Scientist: What is the starting design, and how does it sit on its target?

Colleague: It is a nanobody against the NTF2-related export protein 2-like of Ctenocephalides felis. The structures and binding effects described here are all inferred by computation, not observed.

Scientist: So these are the sequences, each numbered sequentially rather than by an antibody scheme.

Target: MEQIDNNTACQVAEAFVKVYYETMDKRRHGMADLYLDTGILVWNGNSSSGKEAIQKYLSDLPPSEHLTLTLDAQPVTGEEVGSQPTVLITVSGRVKYNPESTNVTRIPFFQNFLLTCQAGIWYIVSDTVRHQR

Starting nanobody: QVQLVESGGGLVQPGGSLRLSCAASRSLDDLFSMGWYRQAPGKERESVASHPPIGPEQYADSVKGRFTISRDNAKNTVYLQMNSLKPEDTAVYYCTTRELGRKRLSWGQGTQVTVSS

Predicted complex (target, then binder):
């Protein structure tokens, strides 16, 4: 899959978003597997670079329960992304932290992913999330 | 550590079909990827089919259109449907997976497939 159309990008995005948030909410210890070795996470302005730093940062966050509300996907081409298939994914939704506690409210979040395919496997190149209050 | 048990191998004539099964000791949702490798006598192990966590199933060029990987989450089982078998498909077939959060592949013990008249 060296070049993909919009329909394929949407299919990749739908599968990815399900895997990402299920892993984040239910199998947090496996989050690093979703990223390239050189992947970058920016969490409300806090940058973590590489699988180990990303895993540590995410593991230190409270348990979460995500509800995704919108999903947009588009293929990305051009010199800067090279020849590997690349997809930009934009998600909006709401999340509870410490969801088993009483009186916990859902807060809005927006999240962007840049994914690339290496040897048939899709990985996160960059992951940027912002929570709103 | 996940345990994998293959079954379904055997002797079949050219043009025949077999379905291999791989039962996993954990939920398939706890696994990053699942796949099948094979090793023919005197050759290195080669990837045959894989079910990546995201995106379409992948197949070796030599088996495209003839083999299909699939999964049944309720039974924690991965399958390899092999159609239009050829003598060159003769090999020991291994089920493989990598658990989320682990670096190494886990392997089953293998099941022999022999395609001969």

Colleague: Yes. In CDR1, binder Asp29 makes a backbone hydrogen bond to target Arg27, and Phe32 rests against target Asp33 and Ile121. In CDR2, Ile54 meets target Phe16, Val19 and Trp122, while Gln58 lies against target Gly120. CDR3 gathers around target Asp33: Arg98 forms a salt bridge to it, Gly101 makes a backbone hydrogen bond, and Leu100 touches it along with target Arg27 and Gly30.

Scientist: What do the binder mutations D29I, D30N and E99G do?

Colleague: Predicted affinity is much lower, with no reliable pose. Asp29 and Asp30 lie by target Arg27, and Glu99 grazes target Asp33. Removing acids near an arginine may hurt, but the mutations cannot be separated.

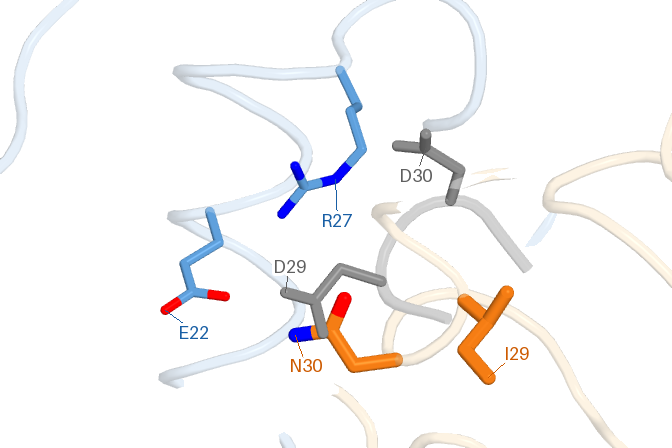
D29I and D30N overlaid on the earlier pose near target Glu22 and Arg27, with old side chains gray, new ones orange and target residues blue. These views use one predicted model apiece and draw its polar contacts as dashes; the text goes by what most predictions agree on, which may be fewer bonds.

Scientist: What about F32W?

Colleague: The prediction is about level with the start. The larger ring keeps target Asp33 and trades Ile121 for Val19 and Leu34, apparently exchanging one hydrophobic contact patch for another. Phe32 stays.

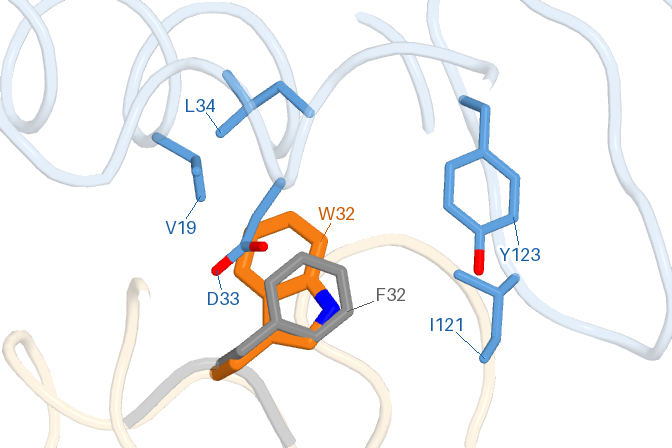
F32W with target Val19, Asp33, Leu34, Ile121 and Tyr123.

Scientist: And F32L?

Colleague: That is a large predicted loss, and the binder has no dependable placement. Leucine is hydrophobic too, so the flat aromatic ring may be what suits the surface at target Asp33 and Ile121.

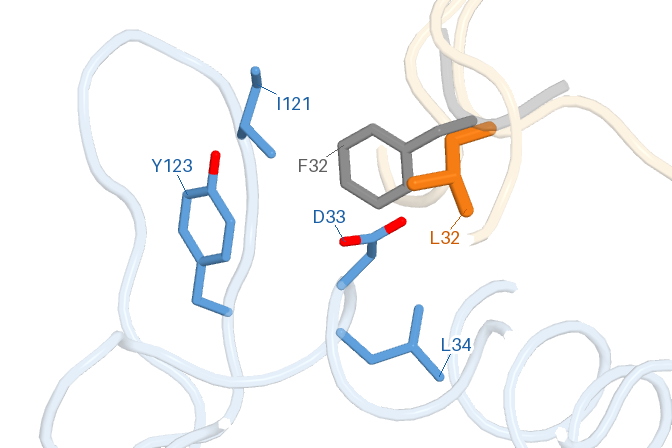
F32L with target Asp33, Leu34, Ile121 and Tyr123.

Scientist: How does D30S with R98K fare?

Colleague: It comes out far behind in the prediction, without a credible pose. Lysine keeps the charge of Arg98 but may not reproduce its salt bridge to target Asp33. Serine also removes an acid near target Arg27, so either could be responsible.

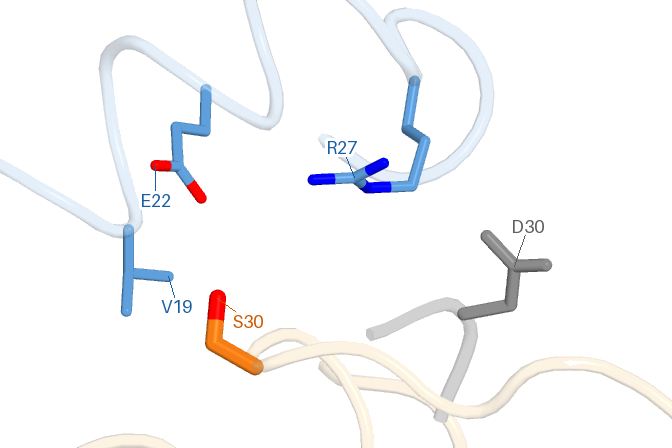
D30S overlaid on the earlier pose, near target Val19, Glu22 and Arg27.

Scientist: What happens with F32R and P52S?

Colleague: The modelled interface deteriorates sharply, leaving the pose uncertain. A charged chain replaces the ring against target Ile121, while losing Pro52, which brushes target Gly120 and Ile121, may loosen CDR2.

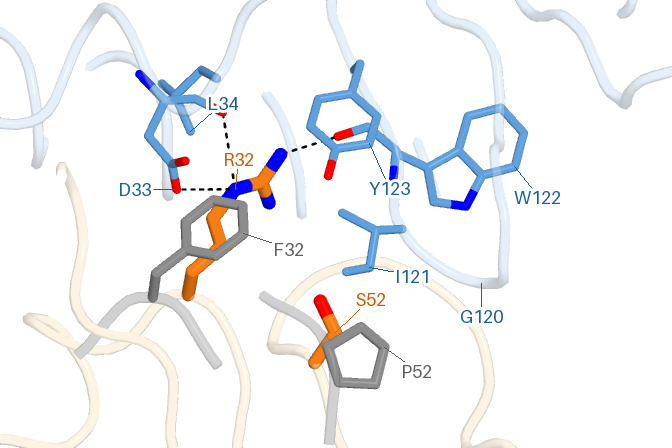
F32R and P52S near target Asp33, Leu34 and Gly120 to Tyr123.

Scientist: What of D29S, I54L and G55I?

Colleague: This design is far inferior by the score, with no trustworthy pose. Asp29 borders target Arg27, Ile54 sits in the hydrophobic patch, and Gly55 skims target Trp122. Isoleucine could crowd that glycine's place, but no mutation is isolated.

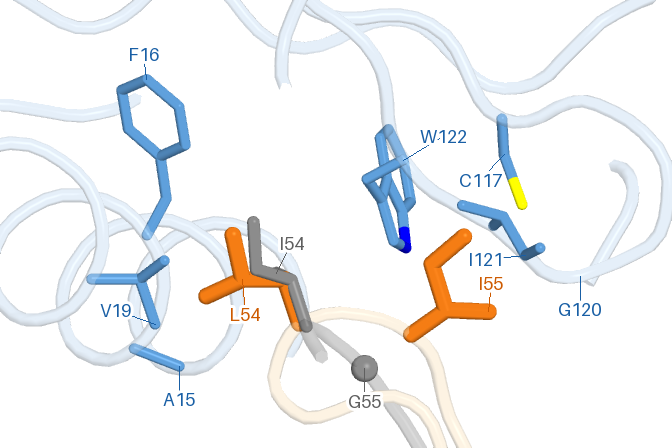
I54L and G55I overlaid on the earlier pose, near target Phe16, Val19 and Trp122.

Scientist: How about D29R, D30L and L100M?

Colleague: Predicted affinity is far lower, and no convincing pose emerges. Beside target Arg27, one acid turns positive and another hydrophobic, which could be unfavorable. Methionine also changes the shape that meets target Gly30 and Asp33.

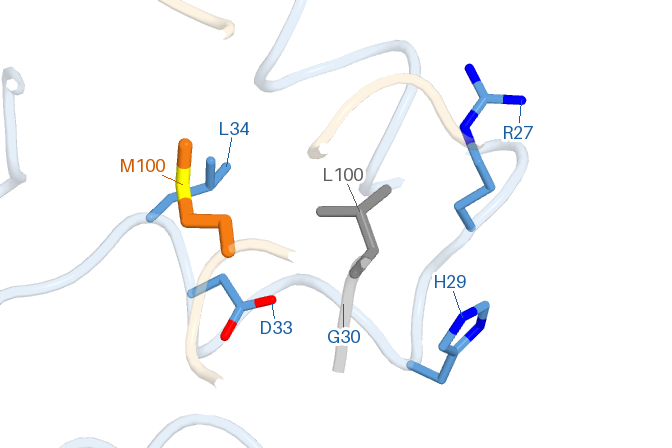
L100M overlaid on the earlier pose, near target Arg27, Gly30 and Asp33.

Scientist: And E99R with G101T?

Colleague: They give a large predicted loss, with the placement unresolved. Arginine might seem to suit nearby target Asp33, but threonine could disturb the backbone hydrogen bond Gly101 makes there. The starting design remains the current lead.

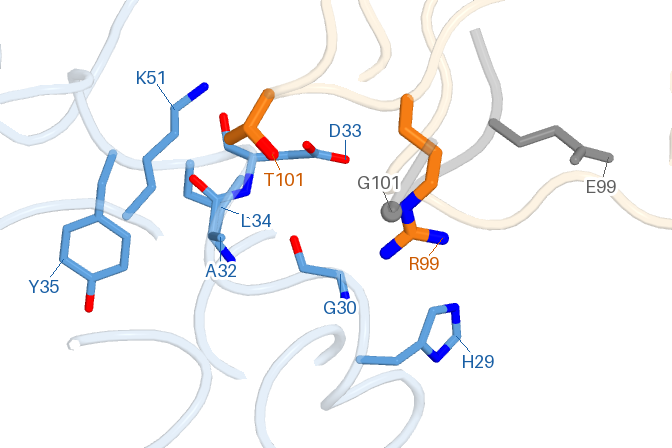
E99R and G101T near target His29, Gly30, Asp33 and Leu34.

Scientist: What do L31F, P53L and R104E do?

Colleague: The modelled interface improves, and all three enter the current lead. Pro53 only grazes target Val19, whereas leucine packs against it. Binder Phe32 gains target Tyr123, and Pro52 settles against target Ile121. Better hydrophobic packing is a plausible cause, though positions 31 and 104, with no steady target contact before or after, could contribute indirectly.

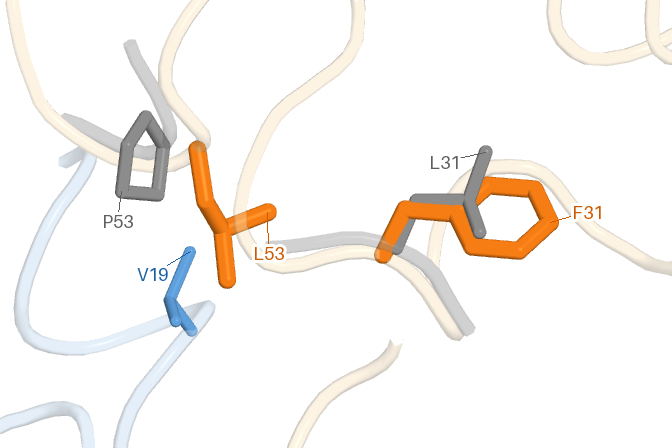
P53L and L31F with target Val19.

Scientist: What does D29Q do to that lead?

Colleague: Predicted affinity is essentially unchanged. Asp29 now sits near the like charge of target Glu22, and neutral glutamine only brushes Glu22 and Arg27. Relieving that repulsion brings no evident benefit, so Asp29 stays.

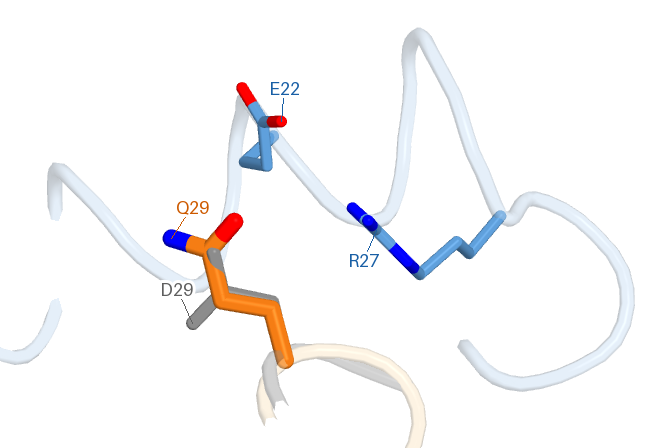
D29Q with target Glu22 and Arg27.

Scientist: And P56Y?

Colleague: It brings a large predicted gain and joins the current lead. Proline rests only on target Gly120. Tyrosine covers target Cys117, Gly120 and Trp122, hydrogen bonds to Trp122, and makes a backbone-to-backbone hydrogen bond with Gly120. Unlike proline, it has a backbone NH to donate. These additions seem to outweigh losing binder Gln58's hydrogen bond to the target Ala119 backbone and Leu100's packing on target Gly30 and Asp33.

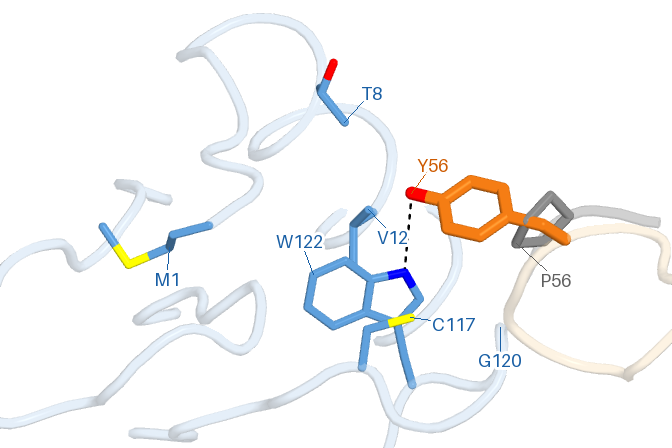
P56Y with target Val12, Cys117, Gly120 and Trp122.

Scientist: How do I54R, L100Y and G101I fare?

Colleague: They come out far behind the current lead in the prediction, with no settled pose. Ile54 packs against target Phe16, Val19 and Trp122 and pairs backbones with Trp122, an awkward place for a charge. The added CDR3 bulk near target Asp33 could also hurt.

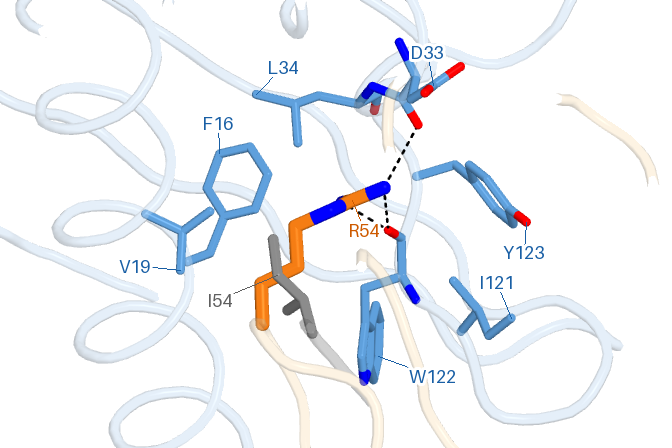
I54R near target Phe16, Val19, Leu34 and Trp122.

Scientist: What about F32L, L100I and G101A?

Colleague: The design is far inferior by the score and cannot be placed reliably. F32L, already costly alone, removes the ring from target Asp33, Ile121 and Tyr123. That may suffice, leaving the effects of the CDR3 mutations near Asp33 unknown.

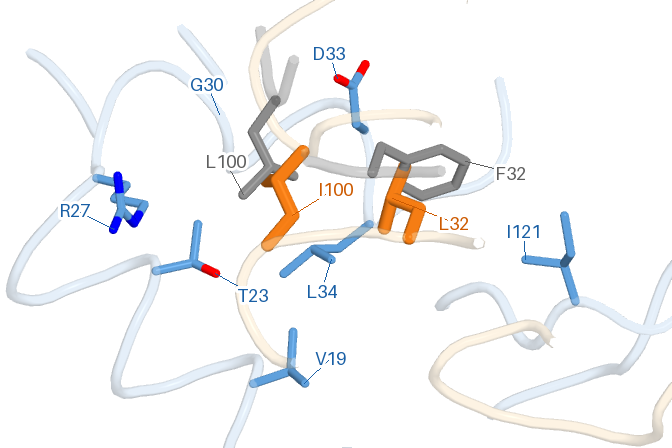
F32L and L100I near target Arg27, Gly30, Asp33 and Ile121.

Scientist: And Q58L with L100V?

Colleague: Predicted affinity is much lower, without a dependable pose. Gln58 only skims target Ala119 and Gly120, and Leu100 lightly touches the region from target Thr23 to Asp33. Such faint contacts do not explain the drop.

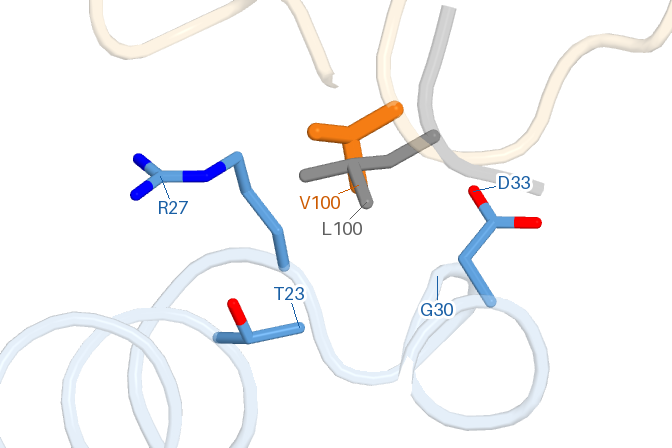
L100V with target Thr23, Arg27, Gly30 and Asp33.

Scientist: What happens with D29L?

Colleague: The modelled interface deteriorates severely, and the pose becomes uncertain. Leucine removes the like charge near target Glu22, but so does glutamine, which is tolerated. Position 29 therefore seems to need a polar side chain in these charged surroundings.

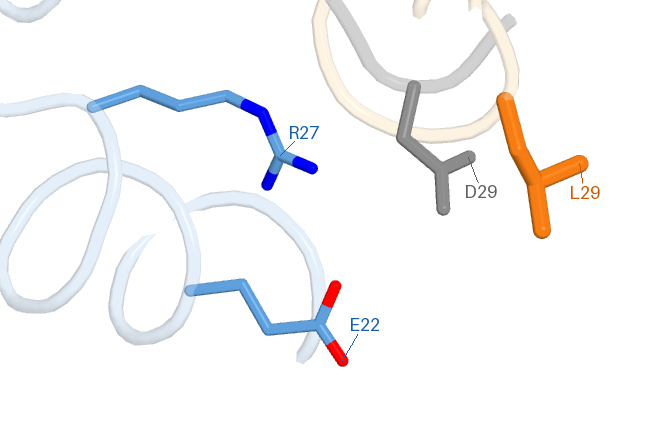
D29L overlaid on the earlier pose, near target Glu22 and Arg27.

Scientist: How about F32S?

Colleague: That is a predicted loss. Serine gives up the packing on target Ile121 and Tyr123 and only grazes Asp33. Binder Leu100 regains packing on that aspartate, but Arg98 loses its salt bridge, so the ring may also support neighboring contacts. Why serine costs less than leucine did in the starting design is unclear.

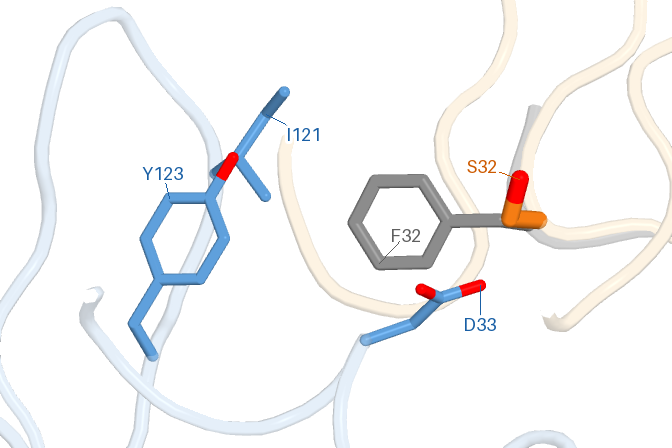
F32S with target Asp33, Ile121 and Tyr123.

Scientist: What of D29T, P52Q and G55A?

Colleague: They come out far behind in the prediction, with no credible pose. Threonine replaces the acid near target Glu22, glutamine replaces the proline against target Ile121, and alanine adds bulk beside target Gly120 to Trp122. A distorted CDR2 is one possible cause.

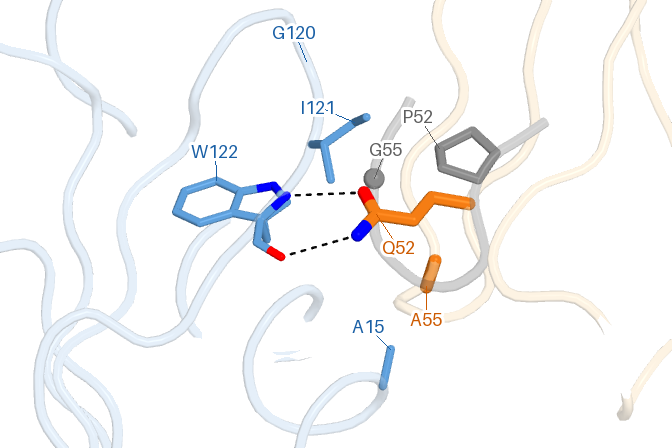
P52Q and G55A with target Ala15, Gly120, Ile121 and Trp122.

Scientist: And I54L with E57P?

Colleague: This design is superior by the score, and both mutations are kept. Leucine retains target Phe16, Val19 and the backbone hydrogen bond with Trp122, while its packing shifts from Trp122 to Ala15. Position 57 has no steady target contact either way, though proline may stiffen the loop, so credit cannot be assigned. The earlier loss involving I54L may reflect its accompanying mutations or the different background.

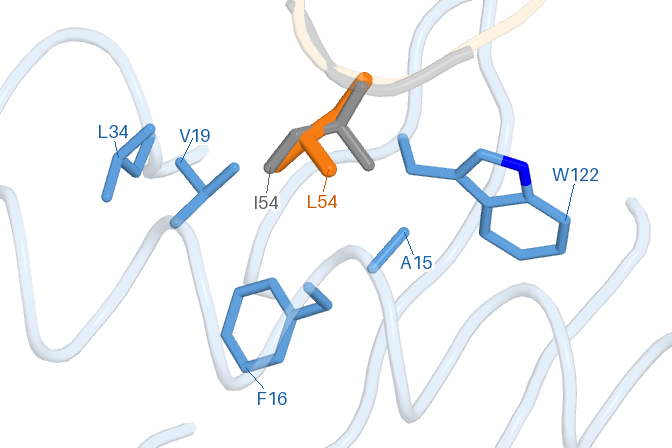
I54L with target Ala15, Phe16, Val19, Leu34 and Trp122.

Scientist: Which design is best overall?

Colleague: That one, carrying L31F, P53L, I54L, P56Y, E57P and R104E. It comes out far ahead of the start in the prediction, with a confidently modelled interface.

Final nanobody: QVQLVESGGGLVQPGGSLRLSCAASRSLDDFFSMGWYRQAPGKERESVASHPLLGYPQYADSVKGRFTISRDNAKNTVYLQMNSLKPEDTAVYYCTTRELGRKELSWGQGTQVTVSS

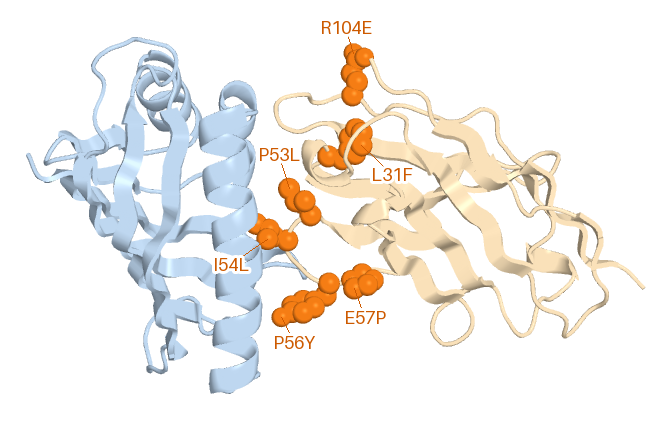
The final complex, with the target pale blue, the binder pale orange and side chains that differ from the start as orange spheres.

Scientist: So what does this target want from a binder?

Colleague: The predictions favor hydrophobic packing and backbone hydrogen bonds from CDR2. Binder Leu53 and Leu54 cover the helical patch of target Ala15, Phe16 and Val19, and Pro52 meets target Ile121. Tyr56, the clearest individual gain, packs and hydrogen bonds at target Gly120 and Trp122. Position 32 favors an aromatic ring, with phenylalanine lying against target Asp33, Ile121 and Tyr123.

Polar contacts complete the interface. In the final model, binder Asp29 and Asp30 form salt bridges with target Lys18 and Arg27, respectively. Arg98 and Gly101 hold target Asp33, while Leu100 packs against it and makes a backbone hydrogen bond to target His29.

The predictions argue most directly against leucine at binder position 29 and leucine or serine at 32. Replacing Asp30, Pro52, Gly55, Arg98, Leu100 or Gly101, or putting a charge at 54, also accompanies large predicted losses, but only in combinations, so those warnings are less certain.